# Designing a nanobody against 6-carboxy-5,6,7,8-tetrahydropterin synthase

A tyrosine projects from a helix of 6-carboxy-5,6,7,8-tetrahydropterin synthase from Planctomycetota, with small nonpolar residues and charged side chains nearby. This surface is the target site for a 116-residue nanobody.

Target sequence: MSSAPDPAPFSLEVEVEFAAAHAIVLMGERERLHGHNWRVVVSVAGDRLDGEELLCDFHAIERMLGAIVAPFRDGNLNETAPFDRVNPTAEAVARYIGAELAAALIRTTPTVHLEWVRVTEAPRCTAVVRLARAQRQQP

Starting binder: EVQLQASGGGLVQAGGSLRLSCAASRSISSLLRMGWYRQAPGKQRELVASIHVYGKTKYPDSVKGRFAISRDNAENTVYLQMNSLKPEDTAVYYCNTIGEDFRAFWGQGTQVTVSS

Computed backbone of the complex, before any changes:
């Protein structure tokens, strides 16, 4: 029996961008520090519209996402927590942003849930973290 | 699905300490974020501590320096150490988790009462 929810009928995508440099460790070697214009897209989903036919206040989501990425803006990820201790790959950045946004939604917008986070560090180079499907039993 | 059991609440005098525990039904090493929230009567639930899988912790100013969140992966448990307790810390305390699927799960609350 699957515990994964069926896809919600409504979703909204919200995007922010920020400039930041990073250097990742690849095959045991740290690459040269370089910069990107990072693009972050998140999808929030839900089952119901409110009395004004809105899924949620997407400006609030935009503000939350902006606040989450603000410490990274115009900086060096390798010097900014948690990436001063964690390899700042696009995948890791997406996981971090997703966890922070999911927690913020609990307080502010409990009628929606986060479906996925997409992080693009260079044109055509995108990492996606998405809702995992429930595995078949057995716990 | 993650089941969470919060415990460790009780009555304590102002200035005292308590340690809350949140035991998870599965490995907490697979969870992206764990947190403690509190809700006093007539107030909205507020975050008091969180810990991210990458180790970053966050606290609101009202508890910073007095509360400390920690995790024990071997025991599948997250703790909230509360020191220098004040009457305004009186509330029901809840733990929650965010999994890698971004889903949130909540434990039942545990009452903390701080008398002067």
């Amino acid at each position: 029996m699957s515990s994964a929810p069926d896809p919600a009928p409504f979703s909204l995508e919200v995007e922010v961008e920020f400039a930041a440099a990073h250097a990742i460790v690849l095959m045991g070697e740290r690459e040269r520090l370089h910069g990107h214009n990072w693009r972050v897209v998140v999808s929030v989903a839900g089952d119901r519209l409110d009395g004004e036919e809105l899924l949620c206040d997407f400006h609030a989501i935009e503000r939350m996402l902006g606040a989450i990425v603000a410490p990274f803006r115009d900086g060096n990820l390798n010097e900014t927590a948690p990436f001063d201790r964690v390899n700042p790959t696009a995948e890791a950045v997406a996981r971090y942003i997703g966890a922070e946004l999911a927690a913020a939604l609990i307080r502010t917008t409990p009628t929606v849930h986060l479906e996925w986070v997409r992080v693009t560090e260079a044109p055509r180079c995108t990492a996606v973290v998405r809702l995992a499907r429930a595995q078949r039993q057995q716990p | 699905e993650v089941q969470l059991q919060a415990s460790g609440g009780g009555l304590v005098q102002a200035g005292g300490s308590l340690r809350l525990s949140c035991a998870a039904s599965r490995s907490i090493s697979s969870l992206l974020r764990m947190g403690w929230y509190r809700q006093a009567p007539g107030k909205q639930r507020e975050l008091v501590a969180s810990i991210h899988v990458y180790g970053k912790t966050k606290y609101p100013d009202s508890v910073k320096g007095r509360f400390a969140i920690s995790r024990d992966n071997a025991e599948n448990t997250v703790y909230l150490q509360m020191n220098s307790l004040k009457p305004e810390d009186t509330a029901v305390y809840y733990c929650n988790t965010i999994g890698e699927d971004f889903r949130a799960f909540w434990g039942q609350g545990t009452q903390v009462t701080v008398s002067s």

That tyrosine, target Y96, meets the starting binder's CDR2 loop. CDR1 lies against the same helix, while CDR3 extends to neighbouring strands. Each chain is numbered sequentially, without an antibody scheme. Every structure and outcome here is computed, and none has been measured. All edits are to the binder, and each variant is built on and compared with the incumbent, the best design so far.

1. Binder L32 rests on target A99, and binder K58 forms a salt bridge with target E100. What do L32F and K58I do together? Prediction: The variant ranks lower, and the starting design stays. No reliable binding pose emerges. Isoleucine cannot supply lysine's charge, a plausible cost, although the larger ring at 32 may contribute.

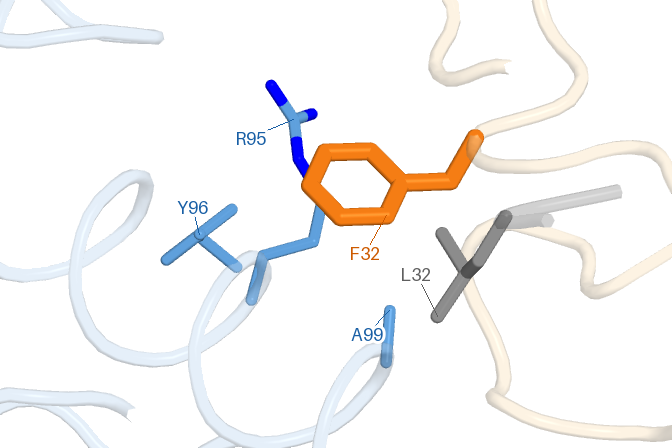
L32F is shown near target R95, Y96 and A99, with the old side chain gray, the new one orange and target residues blue. Throughout, dashed lines are the polar contacts of just the one model drawn; a bond that most other predictions lack is treated as absent in the text.

2. In CDR2, H52 touches target Y96 and A99, while K56 packs against and hydrogen-bonds to that same tyrosine. How does H52F with K56Y fare? Prediction: The modelled interface improves, and both edits are kept. F52 retains the histidine's partners and adds target P82 and R95. Y56 lacks the hydrogen bond but lies against target A81, P82 and Y96, while binder Y54 leaves the proline. Broader aromatic packing probably explains the pair's gain.

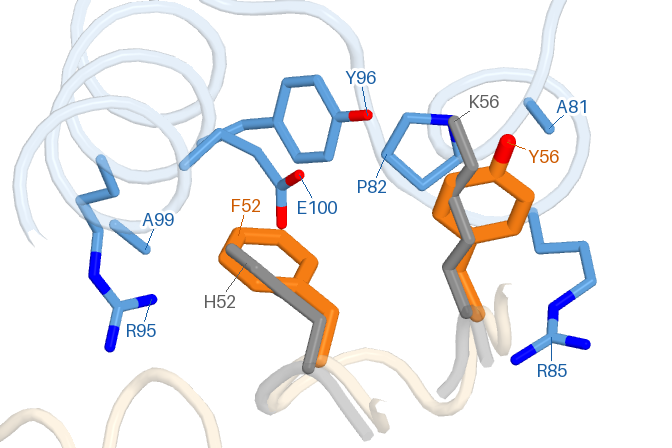
H52F and K56Y appear with target A81, P82, R95, Y96 and A99.

3. Binder Y54 contacts target V86 and A92 and hydrogen-bonds to target R95, while binder R103 leans on target L131. What follows from Y54N plus R103Y? Prediction: Computed binding goes down sharply, so the incumbent holds. The binder cannot be placed with confidence. Asparagine may be too small and polar to replace the ring, but its effect cannot be separated from that of R103Y.

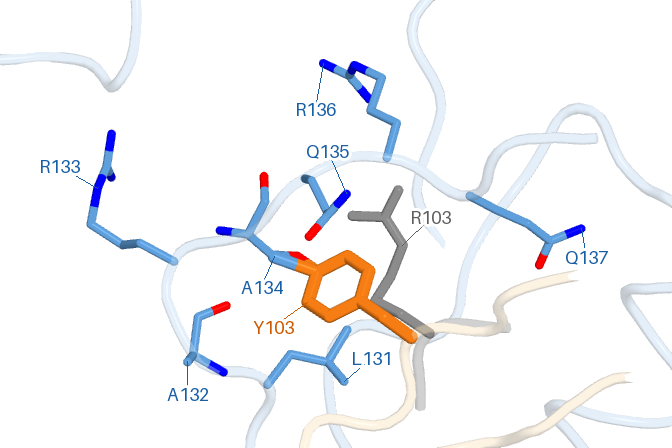
R103Y is drawn beside target L131, A132 and R133.

4. In CDR3, I98 touches target A102 and A103, and F102 sits between helix and strands, against target G98, A102, L114, W116, V117 and V129. What happens with I98V and F102I? Prediction: The variant ranks far lower and is dropped. Its pose is uncertain. Both edits preserve hydrophobicity while reducing volume, which suggests that size and shape matter here.

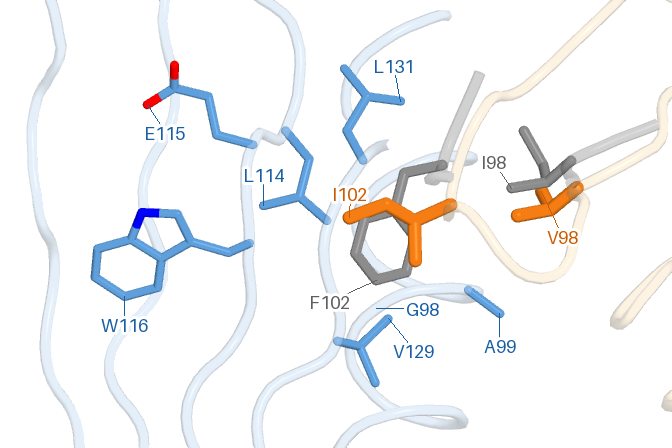
I98V and F102I are shown with target G98, L114, W116 and V129.

5. Binder R33 in CDR1 touches target A99 and A103 and pairs with target E100, while binder Y54 meets target V86, A92 and R95. How do R33F and Y54S affect the design? Prediction: They are predicted to weaken binding greatly and are discarded. No dependable pose is found. Losing the tyrosine's packing is one possible cause, though position 33 changes too.

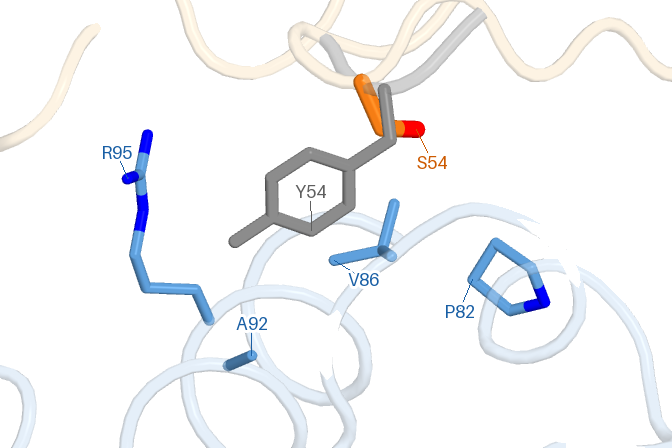
Y54S appears with target P82, V86, A92 and R95.

6. Binder V53 in CDR2 only grazes target R95, whereas binder I98 rests on target A102 and A103. What comes of V53A with I98W? Prediction: The modelled interface deteriorates severely, and the incumbent remains. The new contacts are unresolved. Tryptophan may be too bulky so close to the helix, and alanine could give CDR2 less support.

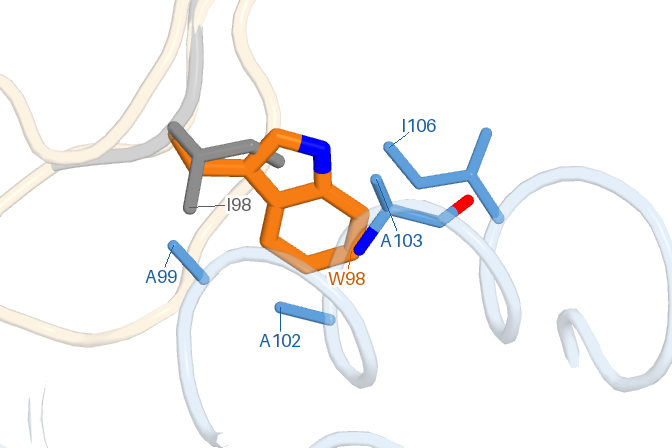
I98W is laid onto the earlier design's pose beside target A99, A102, A103 and I106.

7. Binder L32 contacts target A99, and the binder's own E100, in CDR3, forms a salt bridge with target R95. Where does a variant with L32W and E100Q rank? Prediction: It ranks far lower, and neither edit is kept. With no trustworthy pose, the cause is unclear. Tryptophan could crowd the helix, while glutamine removes a charge at the same time.

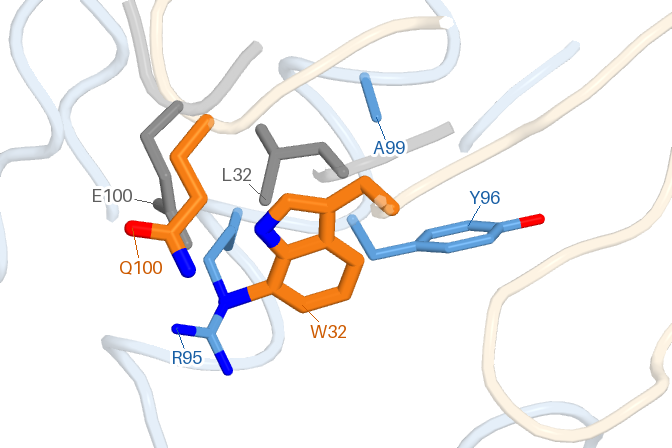
L32W and E100Q are drawn with target R95, Y96 and A99.

8. Binder F105 in CDR3 has no lasting target contact, while binder L32 lies on target A99. What is the effect of L32F with F105M? Prediction: Computed binding drops steeply, leaving the incumbent in place. The binder finds no convincing position. Another setback involving an aromatic at 32 suggests a poor fit there, although F105 might help shape its own loop.

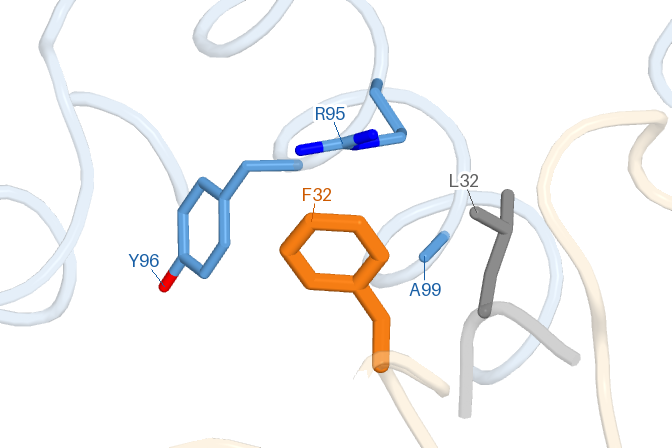
L32F is shown beside target R95, Y96 and A99.

9. Binder G99 in CDR3 makes no consistent contact with the target. What does G99D do alone? Prediction: The edit is predicted to be helpful and joins the incumbent. D99 has no regular partner either, and the salt bridge from binder E100 to target R95 disappears. The contacts do not explain this gain.

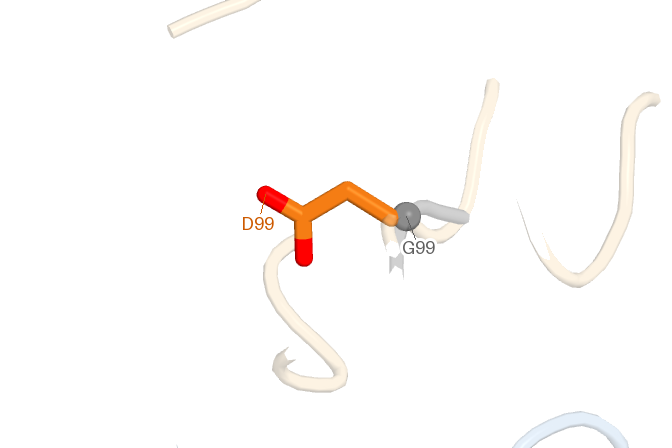
G99D is shown with no target residue near enough to draw.

10. Binder F52 touches target P82, R95, Y96 and A99, and binder V53 just brushes the arginine. How do F52W and V53I fare? Prediction: The variant ranks higher and becomes the incumbent. W52 trades target A99 for target F83 and V86, I53 still only skims target R95, and binder Y54 loses target A92. The larger ring may cover the nonpolar patch better, but the isoleucine could also contribute.

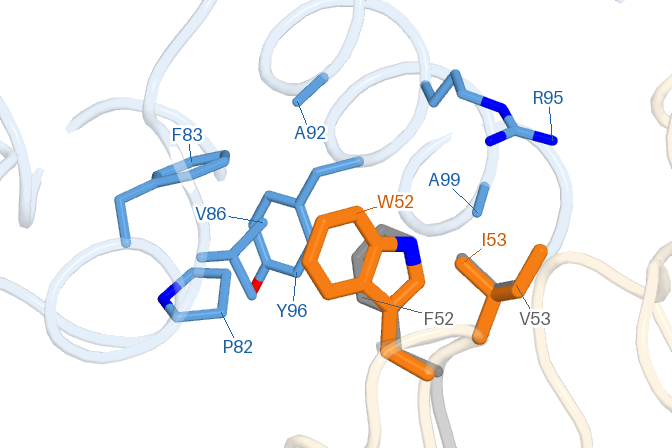
F52W and V53I appear with target P82, F83, V86, R95 and Y96.

11. Binder R33 contacts target A99 and A103 and forms a salt bridge with target E100, while binder W52 covers target P82, F83, V86, R95 and Y96. What results from R33Y with W52F? Prediction: Computed binding goes up, and both edits carry forward. Y33 touches only target A103, while F52 now lies against target Y96, A99, E100 and A103. Binder framework residues Y37 and L47 reach target R107, and binder I53 gains target Y96. Binder Y56 loses target P82, and binder F102 loses target V117. The nanobody seems to settle differently along the helix, with new packing perhaps offsetting the lost salt bridge.

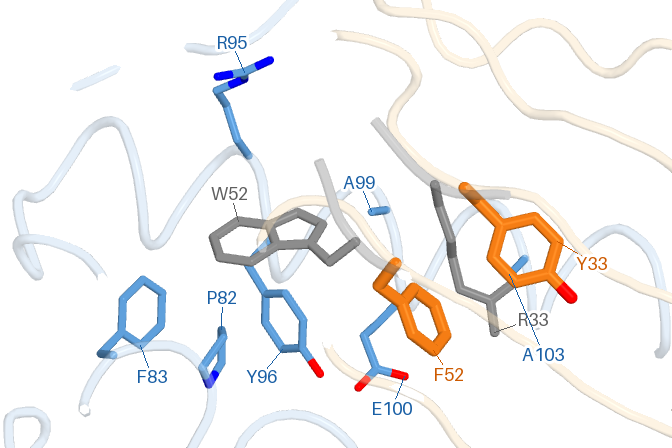
R33Y and W52F are drawn with target Y96, A99, E100 and A103.

12. Binder L32 still meets target A99, and binder F102 now contacts target G98, A102, L114, E115 and V129. How does L32M with F102L compare? Prediction: The pair is predicted to be very harmful and is set aside. No pose is well supported. Leucine may fill the space between helix and strands less well than a flat ring, and flexible methionine may add a cost.

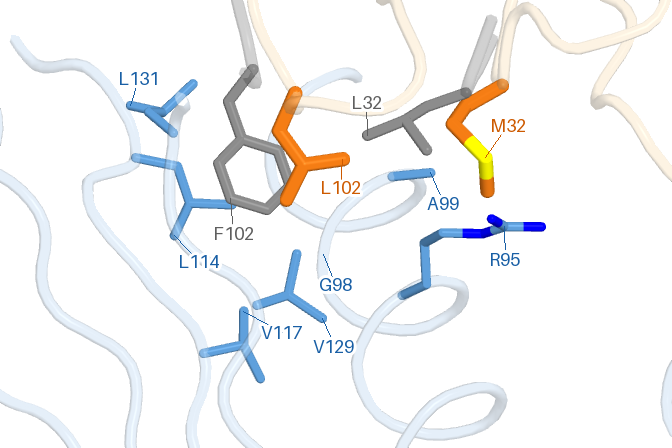
L32M and F102L are shown with target G98, A99, L114 and V129.

13. Binder Y54 now nestles among target P82, F83, V86, A92 and Y96, while binder F102 spans from target G98 and A102 to the strands. What do Y54Q and F102V bring? Prediction: The variant ranks far below the incumbent, which stays. Its placement is unreliable. Each edit removes a well-surrounded ring, so lost packing at either site could be responsible.

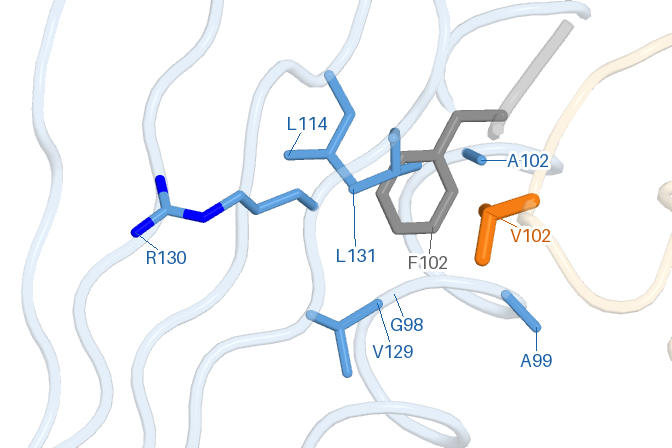
F102V appears beside target G98, A102, L114 and V129.

14. Binder Y33 touches target A103, and binder Y54 meets target P82, F83, V86, A92 and Y96. What happens with Y33W and Y54D? Prediction: The modelled interface deteriorates greatly, so neither edit is adopted. W33 adds target A99 and a hydrogen bond to target E100, but D54 retains only target V86. Binder L32 and F52 gain target R95, and binder Y56 regains target P82. Meanwhile, F52 leaves target E100 and A103, and binder L47 leaves target R107. A short, charged side chain on a largely nonpolar patch is the likelier problem, though neither edit is tested alone.

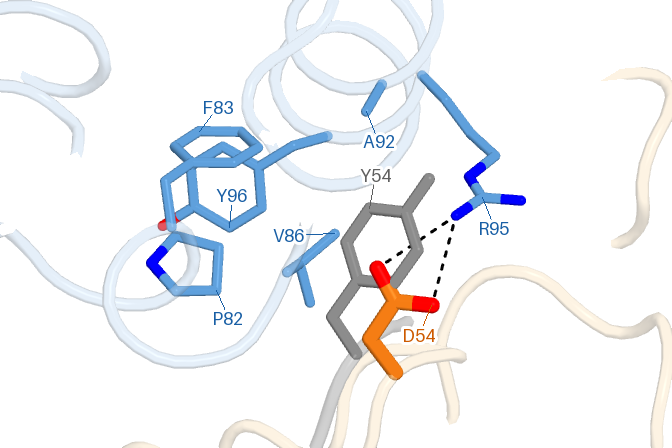
Y54D is drawn with target P82, F83, V86, A92 and Y96.

15. Binder G55 in CDR2 scarcely reaches target R85, while binder F102 rests against target G98, A102, L114, E115 and V129. What follows from G55Y and F102E? Prediction: The edits are predicted to weaken binding severely, and the incumbent stands. No credible pose results. Glutamate would probably bury a charge among nonpolar groups near target E115, and replacing glycine could strain CDR2.

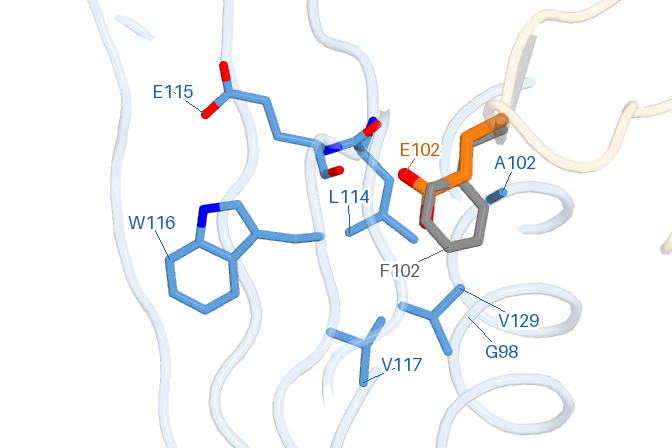
F102E is laid onto the earlier design's pose among target G98, A102, L114, E115 and V129.

The best design is variant 11, which carries R33Y, H52F, V53I, K56Y and G99D relative to the start. It ranks far higher than the starting binder, and its interface is predicted with confidence.

Final binder: EVQLQASGGGLVQAGGSLRLSCAASRSISSLLYMGWYRQAPGKQRELVASIFIYGYTKYPDSVKGRFAISRDNAENTVYLQMNSLKPEDTAVYYCNTIDEDFRAFWGQGTQVTVSS

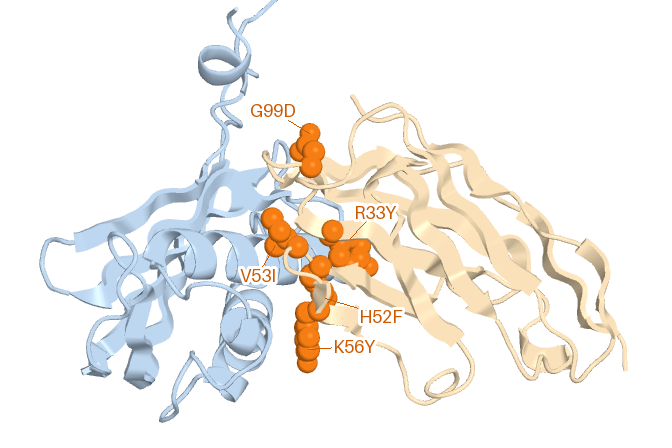
The final complex shows the target in pale blue and the binder in pale orange, with side chains that differ from the start as orange spheres.

The predictions favor an aromatic CDR2 around target Y96, with binder F52, Y54 and Y56 joined by nonpolar I53. Tryptophan is also accommodated at 52. In CDR3, they favor phenylalanine at 102, between the target's helix and strands, and aspartate at 99 for reasons the contacts leave open. Binder L32, Y33, I98 and A104 follow the helix from target A99 to I106, and the framework meets target R107. Salt bridges remain from binder K58 to target E100 and from binder D101 to target R133, whereas those made by binder R33 and E100 appear dispensable.

The predictions disfavor small or polar replacements for binder Y54, nonaromatic residues at 102, aromatics or methionine at 32, and either valine or tryptophan at 98. All these cautions rest on paired edits, so they are most persuasive where the pattern recurs, at binder positions 32, 54 and 102.